The target was the HTH-type transcriptional repressor AseR.

Target sequence: MQPVTFFKALSDPTRLKLIIEISAHDCICVCDLIEKLEQPQPTISRHLSHLRKAGLVTSERKGTWMWYAIAPDLPQWCAETISHIELKDV

Starting nanobody sequence: QWQLVESGGGLVQAGGSLRLSCTASGFTLSDFSIGWYRQTAGNEREWVAFITIRGKALYADSVKGRFTISRDNAKNTVYLQMNSLKPEDTAVYYCAAFSGEDEEVSWGQGTPVTVSS

Co-folded model of the target and the binder:
């Protein structure tokens, strides 16, 4: 992961909140993310697509809904960087 | 054929109320998240209210405290109760259904709302 790619992907308040919420779970449903962030599904889905294209998250369909997790190949320095960010500071 | 039909729009005086309905045919609304959007001429559609599959209601800041979204699964219908209406609420109101695979599954044709001062 190029550092510029990582930091550009997180240079948005919504995507930063999303990565923090996703990192707190093994996997999480987009339906839970909508409720936690209190934003409509099209907005949430657009930001999740951005994170996925940048290589920060992976998605899997389970029934009707998509589920998201931190990319398993995310470098340790990326995971550590995310772990230092508190939701209260976003 | 999957269809959403909005109804309940009309002309109302400022401070008045309207209840919009969004009824689905060909599919079950309770399997989807539902949003209300509005559009004025020459502008993009603006999000107004959203109800999740679990029934949590979300609102744009401009309508919080005045509008209430609700779901009646027996009638396959979602409602938007609009109270304390203002002239700036004048728009065509659309409902839309969303799933986890697609950002938008279906849109209605719209129902016009005019709020006179």
């Amino acid at each position: 992961m190029q550092p510029v790619t990582f930091f550009k992907a997180l240079s948005d308040p919504t995507r930063l909140k999303l990565i923090i919420e996703i990192s707190a779970h093994d996997c999480i449903c987009v339906c839970d993310l909508i409720e936690k962030l209190e934003q409509p599904q099209p907005t949430i889905s657009r930001h999740l697509s951005h994170l996925r294209k940048a290589g920060l998250v992976t998605s899997e369909r389970k029934g009707t809904w998509m589920w998201y997790a931190i990319a398993p190949d995310l470098p340790q320095w990326c995971a550590e960087t995310i772990s230092h960010i508190e939701l209260k500071d976003v | 054929q999957w269809q959403l039909v909005e109804s309940g729009g009309g002309l109302v005086q400022a401070g008045g109320s309207l209840r919009l309905s969004c009824t689905a045919s060909g599919f079950t609304l309770s399997d989807f998240s539902i949003g209300w959007y509005r559009q004025t001429a020459g502008n993009e559609r603006e999000w107004v209210a959203f109800i999740t599959i679990r029934g949590k209601a979300l609102y744009a800041d401009s309508v919080k405290g005045r509008f209430t979204i609700s779901r009646d699964n027996a009638k396959n219908t979602v409602y938007l109760q609009m109270n304390s209406l203002k002239p700036e609420d004048t728009a065509v109101y659309y409902c839309a259904a969303f799933s986890g695979e697609d950002e938008e599954v279906s849109w209605g044709q719209g129902t016009p709302v005019t709020v006179s001062s």

All structures and binding changes described here were predicted by computation, and none was confirmed by measurement.

## Candidate 1: I53T

With the CDR2 replacement I53T, predicted engagement with the target remained steady. Both isoleucine and threonine rested against the target's Trp65, suggesting that a smaller, more polar branched side chain could serve this contact. The starting design remained the incumbent, the best design so far.

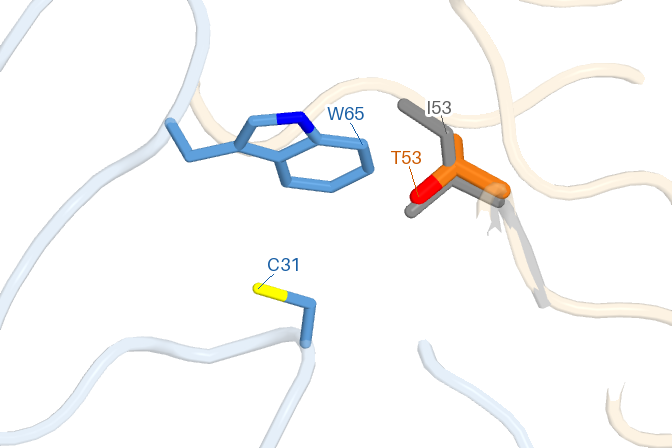
I53T is shown with the old side chain in gray, the new one in orange, and target residues Cys31 and Trp65 in blue. These views use one predicted model apiece and draw its polar contacts as dashes; the discussion ignores those that don't recur across predictions.

## Candidate 2: I53R and E101S

Between the incumbent and a candidate carrying I53R and E101S, neither was predicted to be the better binder. Arginine at position 53 still lay against the target's Trp65. In CDR3, Glu101 had packed against the target's Arg61 and formed a salt bridge with it, whereas serine offered a hydrogen bond. That charge pair therefore seemed dispensable. Neither replacement was kept.

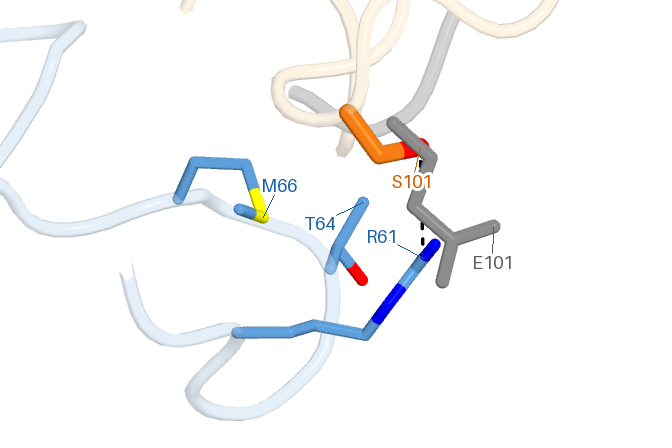
E101S is shown beside target residues Arg61, Thr64 and Met66.

## Candidate 3: S33N and F98Y

The candidate combining S33N and F98Y performed better than the incumbent in the predictions. In CDR1, Ser33 had only grazed the target's Gln41 and Trp65, but the longer asparagine hydrogen-bonded to the first and packed against the second. In CDR3, Tyr98 preserved phenylalanine's contacts with target Gln41 and Pro42, while elsewhere the binder's Lys56 lost a hydrogen bond to the backbone of target Glu35.

The new contacts pointed to Asn33, although the paired change could not establish its share. This candidate became the incumbent.

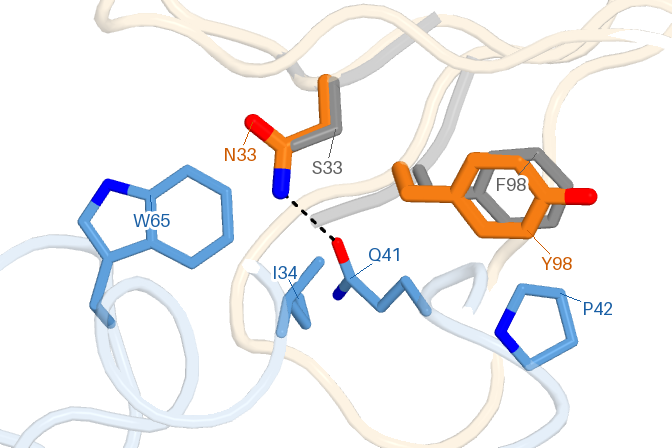
S33N and F98Y appear with target residues Ile34, Gln41, Pro42 and Trp65.

## Candidate 4: R54K

According to the structural model, R54K decreased binding. In the incumbent's CDR2, Arg54 formed salt bridges with the target's Asp32 and Glu35. Lysine kept the bridge to Asp32 but merely leaned on Glu35. Arginine's broad guanidinium group probably spanned these acidic helix residues better than lysine's compact amine, and Arg54 stayed.

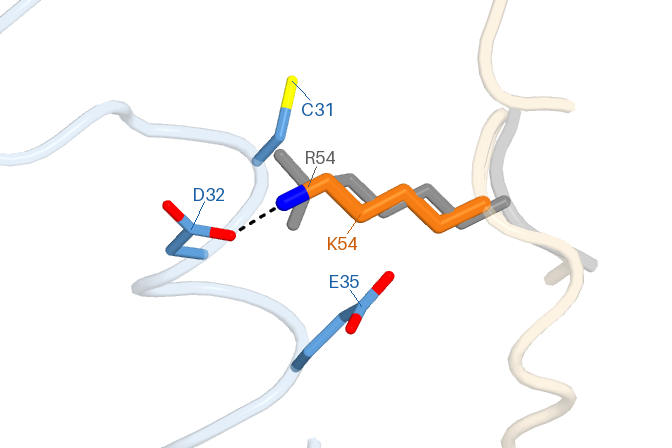
R54K is drawn with target residues Cys31, Asp32 and Glu35.

## Candidate 5: Y98E

There was reason to expect that Y98E made binding much weaker. The binder's Tyr98 had lain against target Gln41 and Pro42, and with glutamate the nanobody could not be placed reliably on the target. Exchanging a broad ring for a charged group plausibly removed an important packing surface. The incumbent stood.

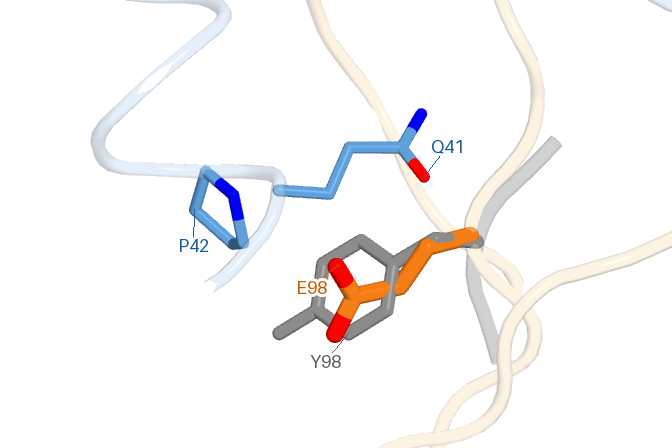
Y98E is shown near target residues Gln41 and Pro42.

## Candidate 6: R54G

Judged against the incumbent, R54G conferred greatly diminished predicted binding. Glycine, having no side chain, lost the salt bridges to target Asp32 and Glu35 and made no lasting contact of its own. The penalty exceeded that of lysine, consistent with abandoning the acidic patch altogether. Arg54 was retained.

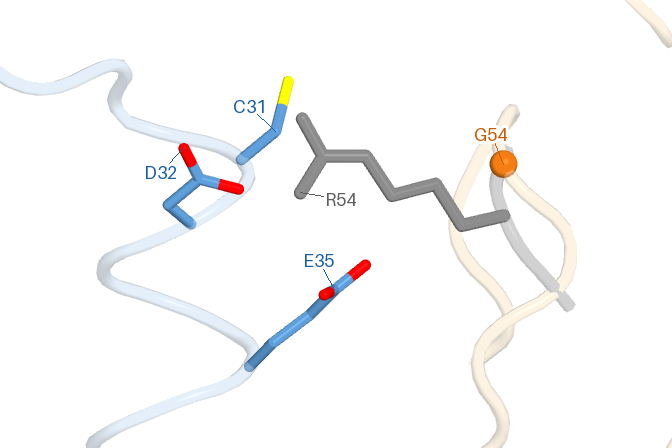
R54G appears beside target residues Cys31, Asp32 and Glu35.

## Candidate 7: N33A and K56R

With N33A and K56R together, predicted engagement faded sharply. The binder's Asn33 had contacted target Gln41 and Trp65, while Lys56 in CDR2 had rested on target Glu35 and paired with Glu38. No dependable complex emerged to show what took their place. Loss of the asparagine amide was a plausible cause, but the bulkier arginine could also have contributed. Both were discarded.

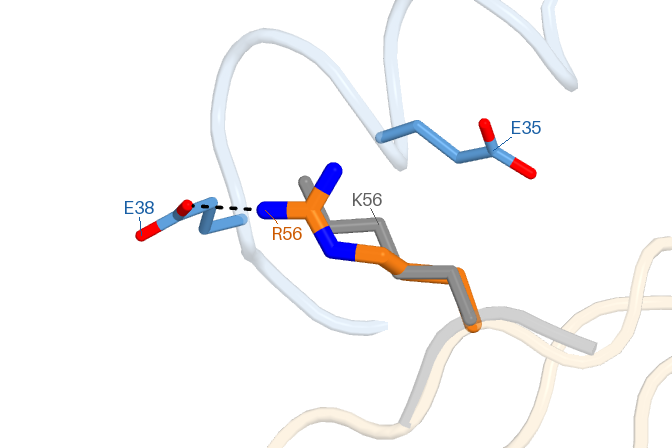
K56R is shown with target residues Glu35 and Glu38.

## Candidate 8: A57P and E101D

Of the incumbent and the candidate with A57P and E101D, neither emerged as the better predicted binder. Position 57 in CDR2 made no persistent target contact as alanine or proline. The shorter Asp101 kept the salt bridge to target Arg61 but lost the packing against it, and the binder's Lys56 regained its hydrogen bond to the backbone of target Glu35. These small shifts may have balanced out, and neither replacement was carried forward.

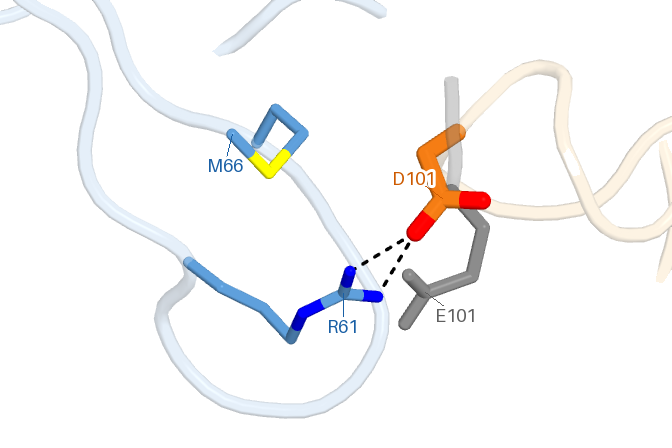
E101D is drawn beside target residues Arg61 and Met66.

## Candidate 9: D31E and Y98F

The candidate bearing D31E and Y98F was computed to perform on par with the incumbent. Position 31 in CDR1 stayed peripheral, just brushing target Trp65, and Phe98 covered target Gln41 and Pro42 as tyrosine had. The tyrosine hydroxyl thus appeared unimportant, which strengthened the case for Asn33 in candidate 3. The incumbent was unchanged.

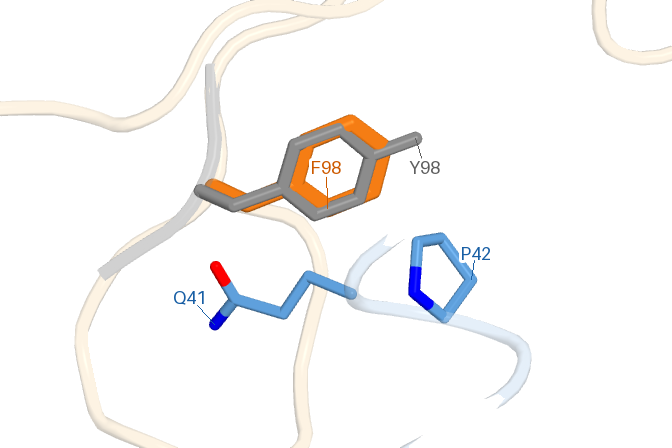
Y98F appears with target residues Gln41 and Pro42.

## Candidate 10: I53V and V105G

In the structural model, I53V with V105G increased binding. Val53 maintained the contact with target Trp65, and position 105 in CDR3 had no stable target contact before or after. The notable change involved the binder's Glu101. It left target Arg61, formed a salt bridge with Arg52, settled against Met66 and used its backbone to hydrogen-bond to Ser45.

Glycine's flexibility may have let CDR3 rearrange, although neither replacement was tested alone. Both entered the new incumbent.

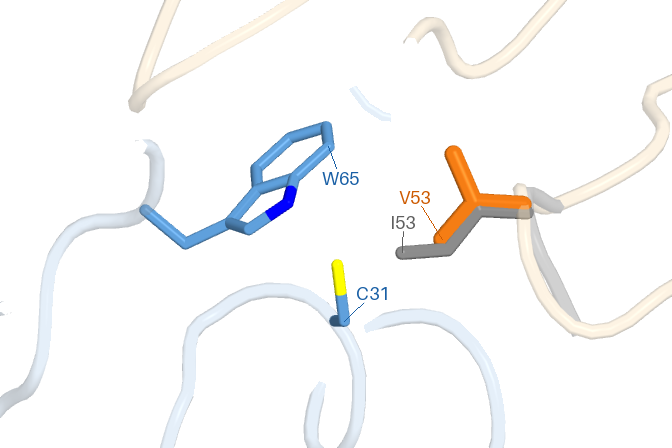
I53V is shown next to target residues Cys31 and Trp65.

## Candidate 11: Y98L

Y98L was expected to make binding much weaker. Tyrosine had packed against target Gln41 and Pro42, whereas the leucine candidate yielded no trustworthy bound arrangement. Since phenylalanine had been tolerated and glutamate had not, the position seemed to need a flat aromatic ring, with hydrophobicity alone insufficient. Tyr98 stayed.

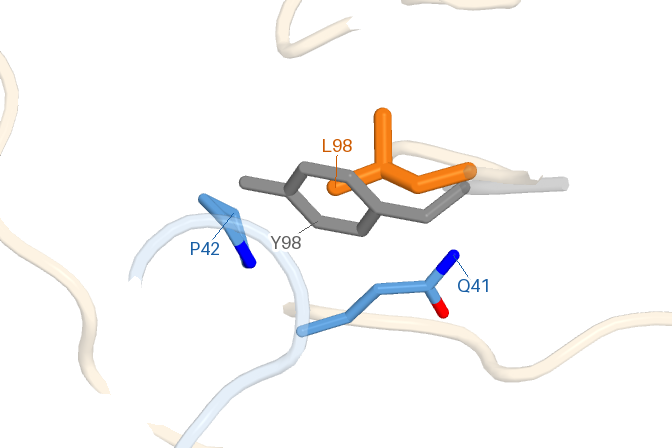
Y98L is drawn near target residues Gln41 and Pro42.

## Candidate 12: E101D

Compared with the incumbent, E101D conferred improved predicted binding. Aspartate kept the backbone hydrogen bond to target Ser45, the contact with Met66 and a hydrogen bond to Tyr68. It gave up the salt bridge to target Arg52 but added packing against Tyr68, so the shorter side chain may have fitted more snugly.

The same replacement had brought no gain alongside A57P, when position 101 faced target Arg61, suggesting that its value depended on the loop's surroundings. This candidate became the incumbent.

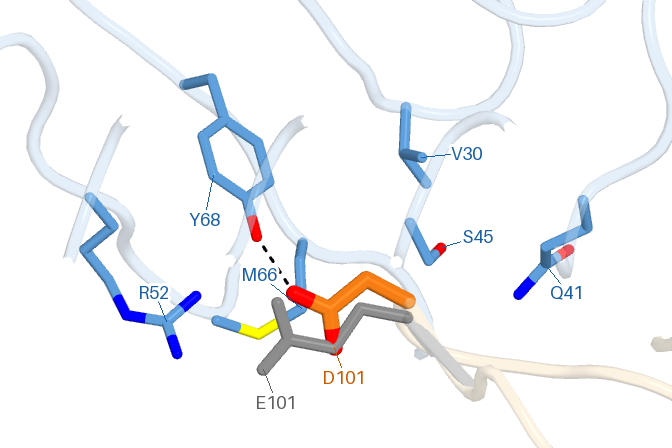
E101D appears among target residues Ser45, Arg52, Met66 and Tyr68.

## Candidate 13: N33S and D101E

When N33S and D101E restored two starting residues, modelled engagement fell steeply. Ser33 only skimmed target Gln41 and Trp65, and Glu101 lost the packing against target Tyr68 while keeping the hydrogen bond. The binder's Lys56 recovered its bond to the backbone of target Glu35, evidently without compensating. The drop was larger than the gain from E101D alone, implying that Asn33 mattered too. Neither reversal was kept.

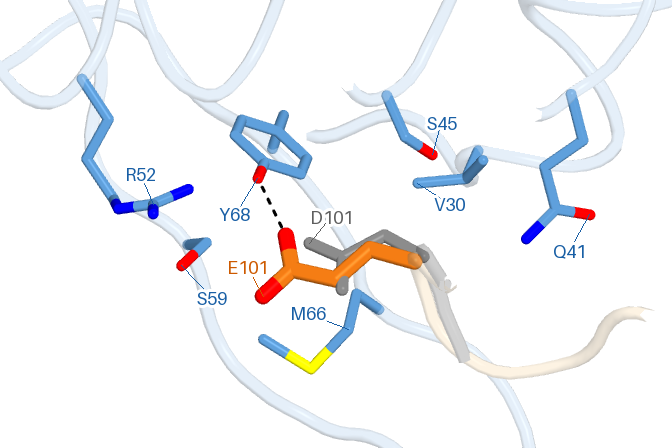
D101E is shown among target residues Ser45, Arg52, Met66 and Tyr68.

## Candidate 14: F50R

Between the incumbent and the F50R candidate, the better predicted binder was the incumbent, by a wide margin. Phe50 in CDR2 had nestled against target Ile34, Pro40 and Gln41, and with arginine the binding geometry became uncertain. This largely nonpolar patch probably could not accommodate a buried charge in place of a ring. Phe50 was retained.

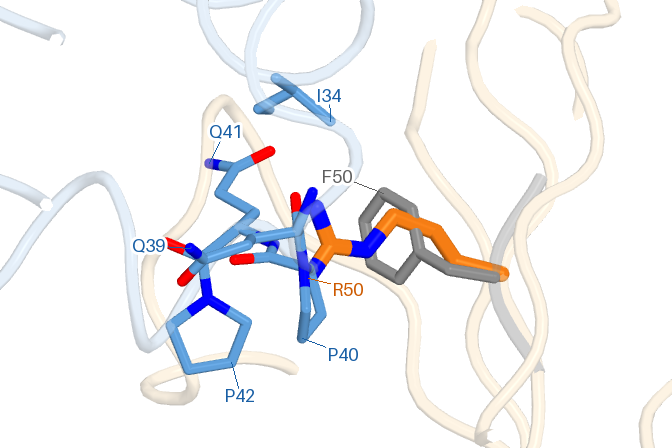
F50R is shown with the candidate laid onto the incumbent's pose, near target residues Ile34, Pro40 and Gln41.

## Candidate 15: N33A and D101P

The candidate with N33A and D101P was predicted to perform far worse than the incumbent. No reliable complex was obtained, so any explanation rested on the old contacts. Alanine lacked the amide that had bonded to target Gln41. Proline lacked aspartate's means of bonding to target Tyr68 and would also constrain the backbone near Ser45. Either could have been responsible, and both were dropped.

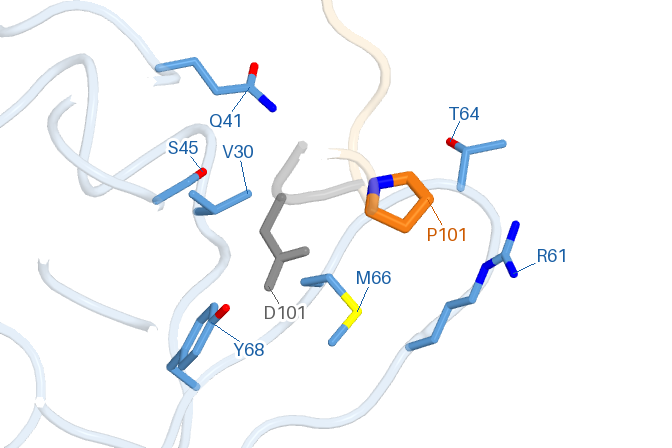
D101P is drawn with target residues Gln41, Ser45, Met66 and Tyr68.

## Candidate 16: R54H and S99I

According to the model, R54H with S99I left binding essentially unaffected. His54 hydrogen-bonded to and rested on target Glu35, replacing arginine's salt bridges to Asp32 and Glu35. The binder's Lys56 also lost its bridge to target Glu38.

In CDR3, Ile99 kept serine's backbone hydrogen bond to target Gln41 and added packing against Thr64 and Trp65, while the binder's Gly100 gained a backbone bond to Gln41. Gains in one loop may have offset losses in the other. The incumbent remained.

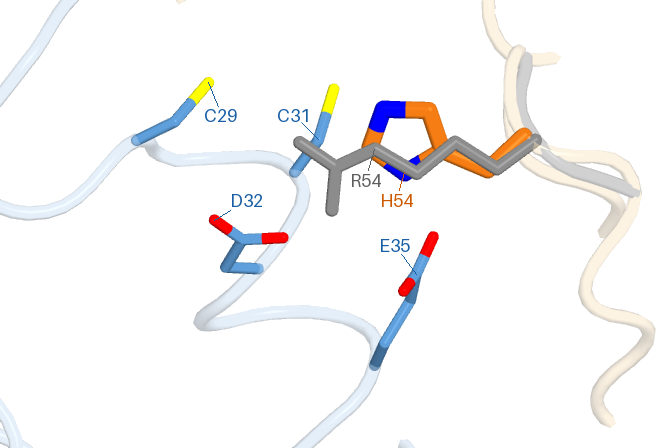
R54H appears beside target residues Cys29, Cys31, Asp32 and Glu35.

## Candidate 17: F32V and Y98E

There were grounds to expect that F32V with Y98E made binding much weaker. Phe32 in CDR1 had made only glancing contact with target Trp65, whereas Tyr98 had covered target Gln41 and Pro42. The candidate could not be positioned with confidence. Y98E alone had been similarly damaging in an earlier incumbent, so it probably sufficed here, leaving the effect of F32V unknown. Neither was adopted.

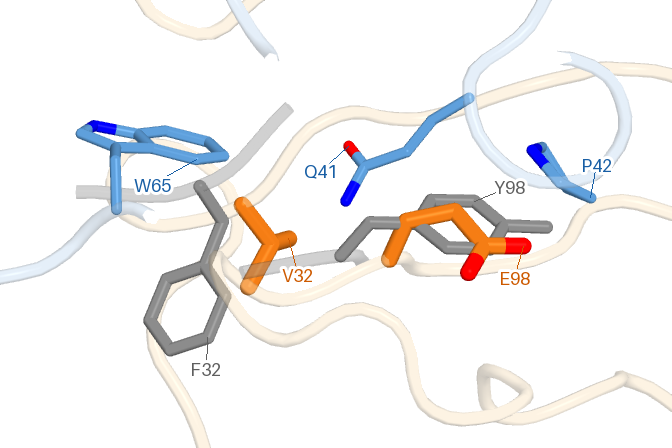
F32V and Y98E are shown with target residues Gln41, Pro42 and Trp65.

## The final design

The best design overall was candidate 12, which carried S33N, I53V, F98Y, E101D and V105G. It was predicted to bind far better than the starting nanobody, and its interface was modelled with confidence.

Final sequence: QWQLVESGGGLVQAGGSLRLSCTASGFTLSDFNIGWYRQTAGNEREWVAFITVRGKALYADSVKGRFTISRDNAKNTVYLQMNSLKPEDTAVYYCAAYSGDDEEGSWGQGTPVTVSS

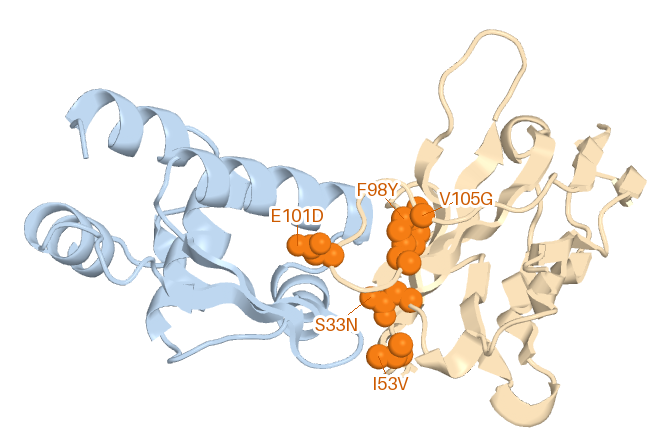
The whole final complex is shown with the target in pale blue, the binder in pale orange, and side chains that differ from the start as orange spheres.

## What the predictions favored

The predictions favored aromatic packing around the target's Pro40, Gln41 and Pro42, supplied by the binder's Trp47, Phe50 and either tyrosine or phenylalanine at position 98. Beside these, they preferred asparagine at binder position 33, reaching target Gln41 and Trp65. The target's acidic Asp32, Glu35 and Glu38 were met by positive side chains, with arginine preferred over lysine at binder position 54 and lysine retained at 56.

In CDR3, a short acidic residue at position 101 was favored once it faced target Met66 and Tyr68, an arrangement that appeared when Val53 and Gly105 arrived together. Binder position 53 itself accepted varied side chains against target Trp65.

The changes to avoid, by these predictions, were removing the ring at binder position 98, placing arginine at 50, and stripping the side chain from 54. Shrinking Asn33 also looked risky, since every candidate that did so fared far worse, although each carried a second replacement.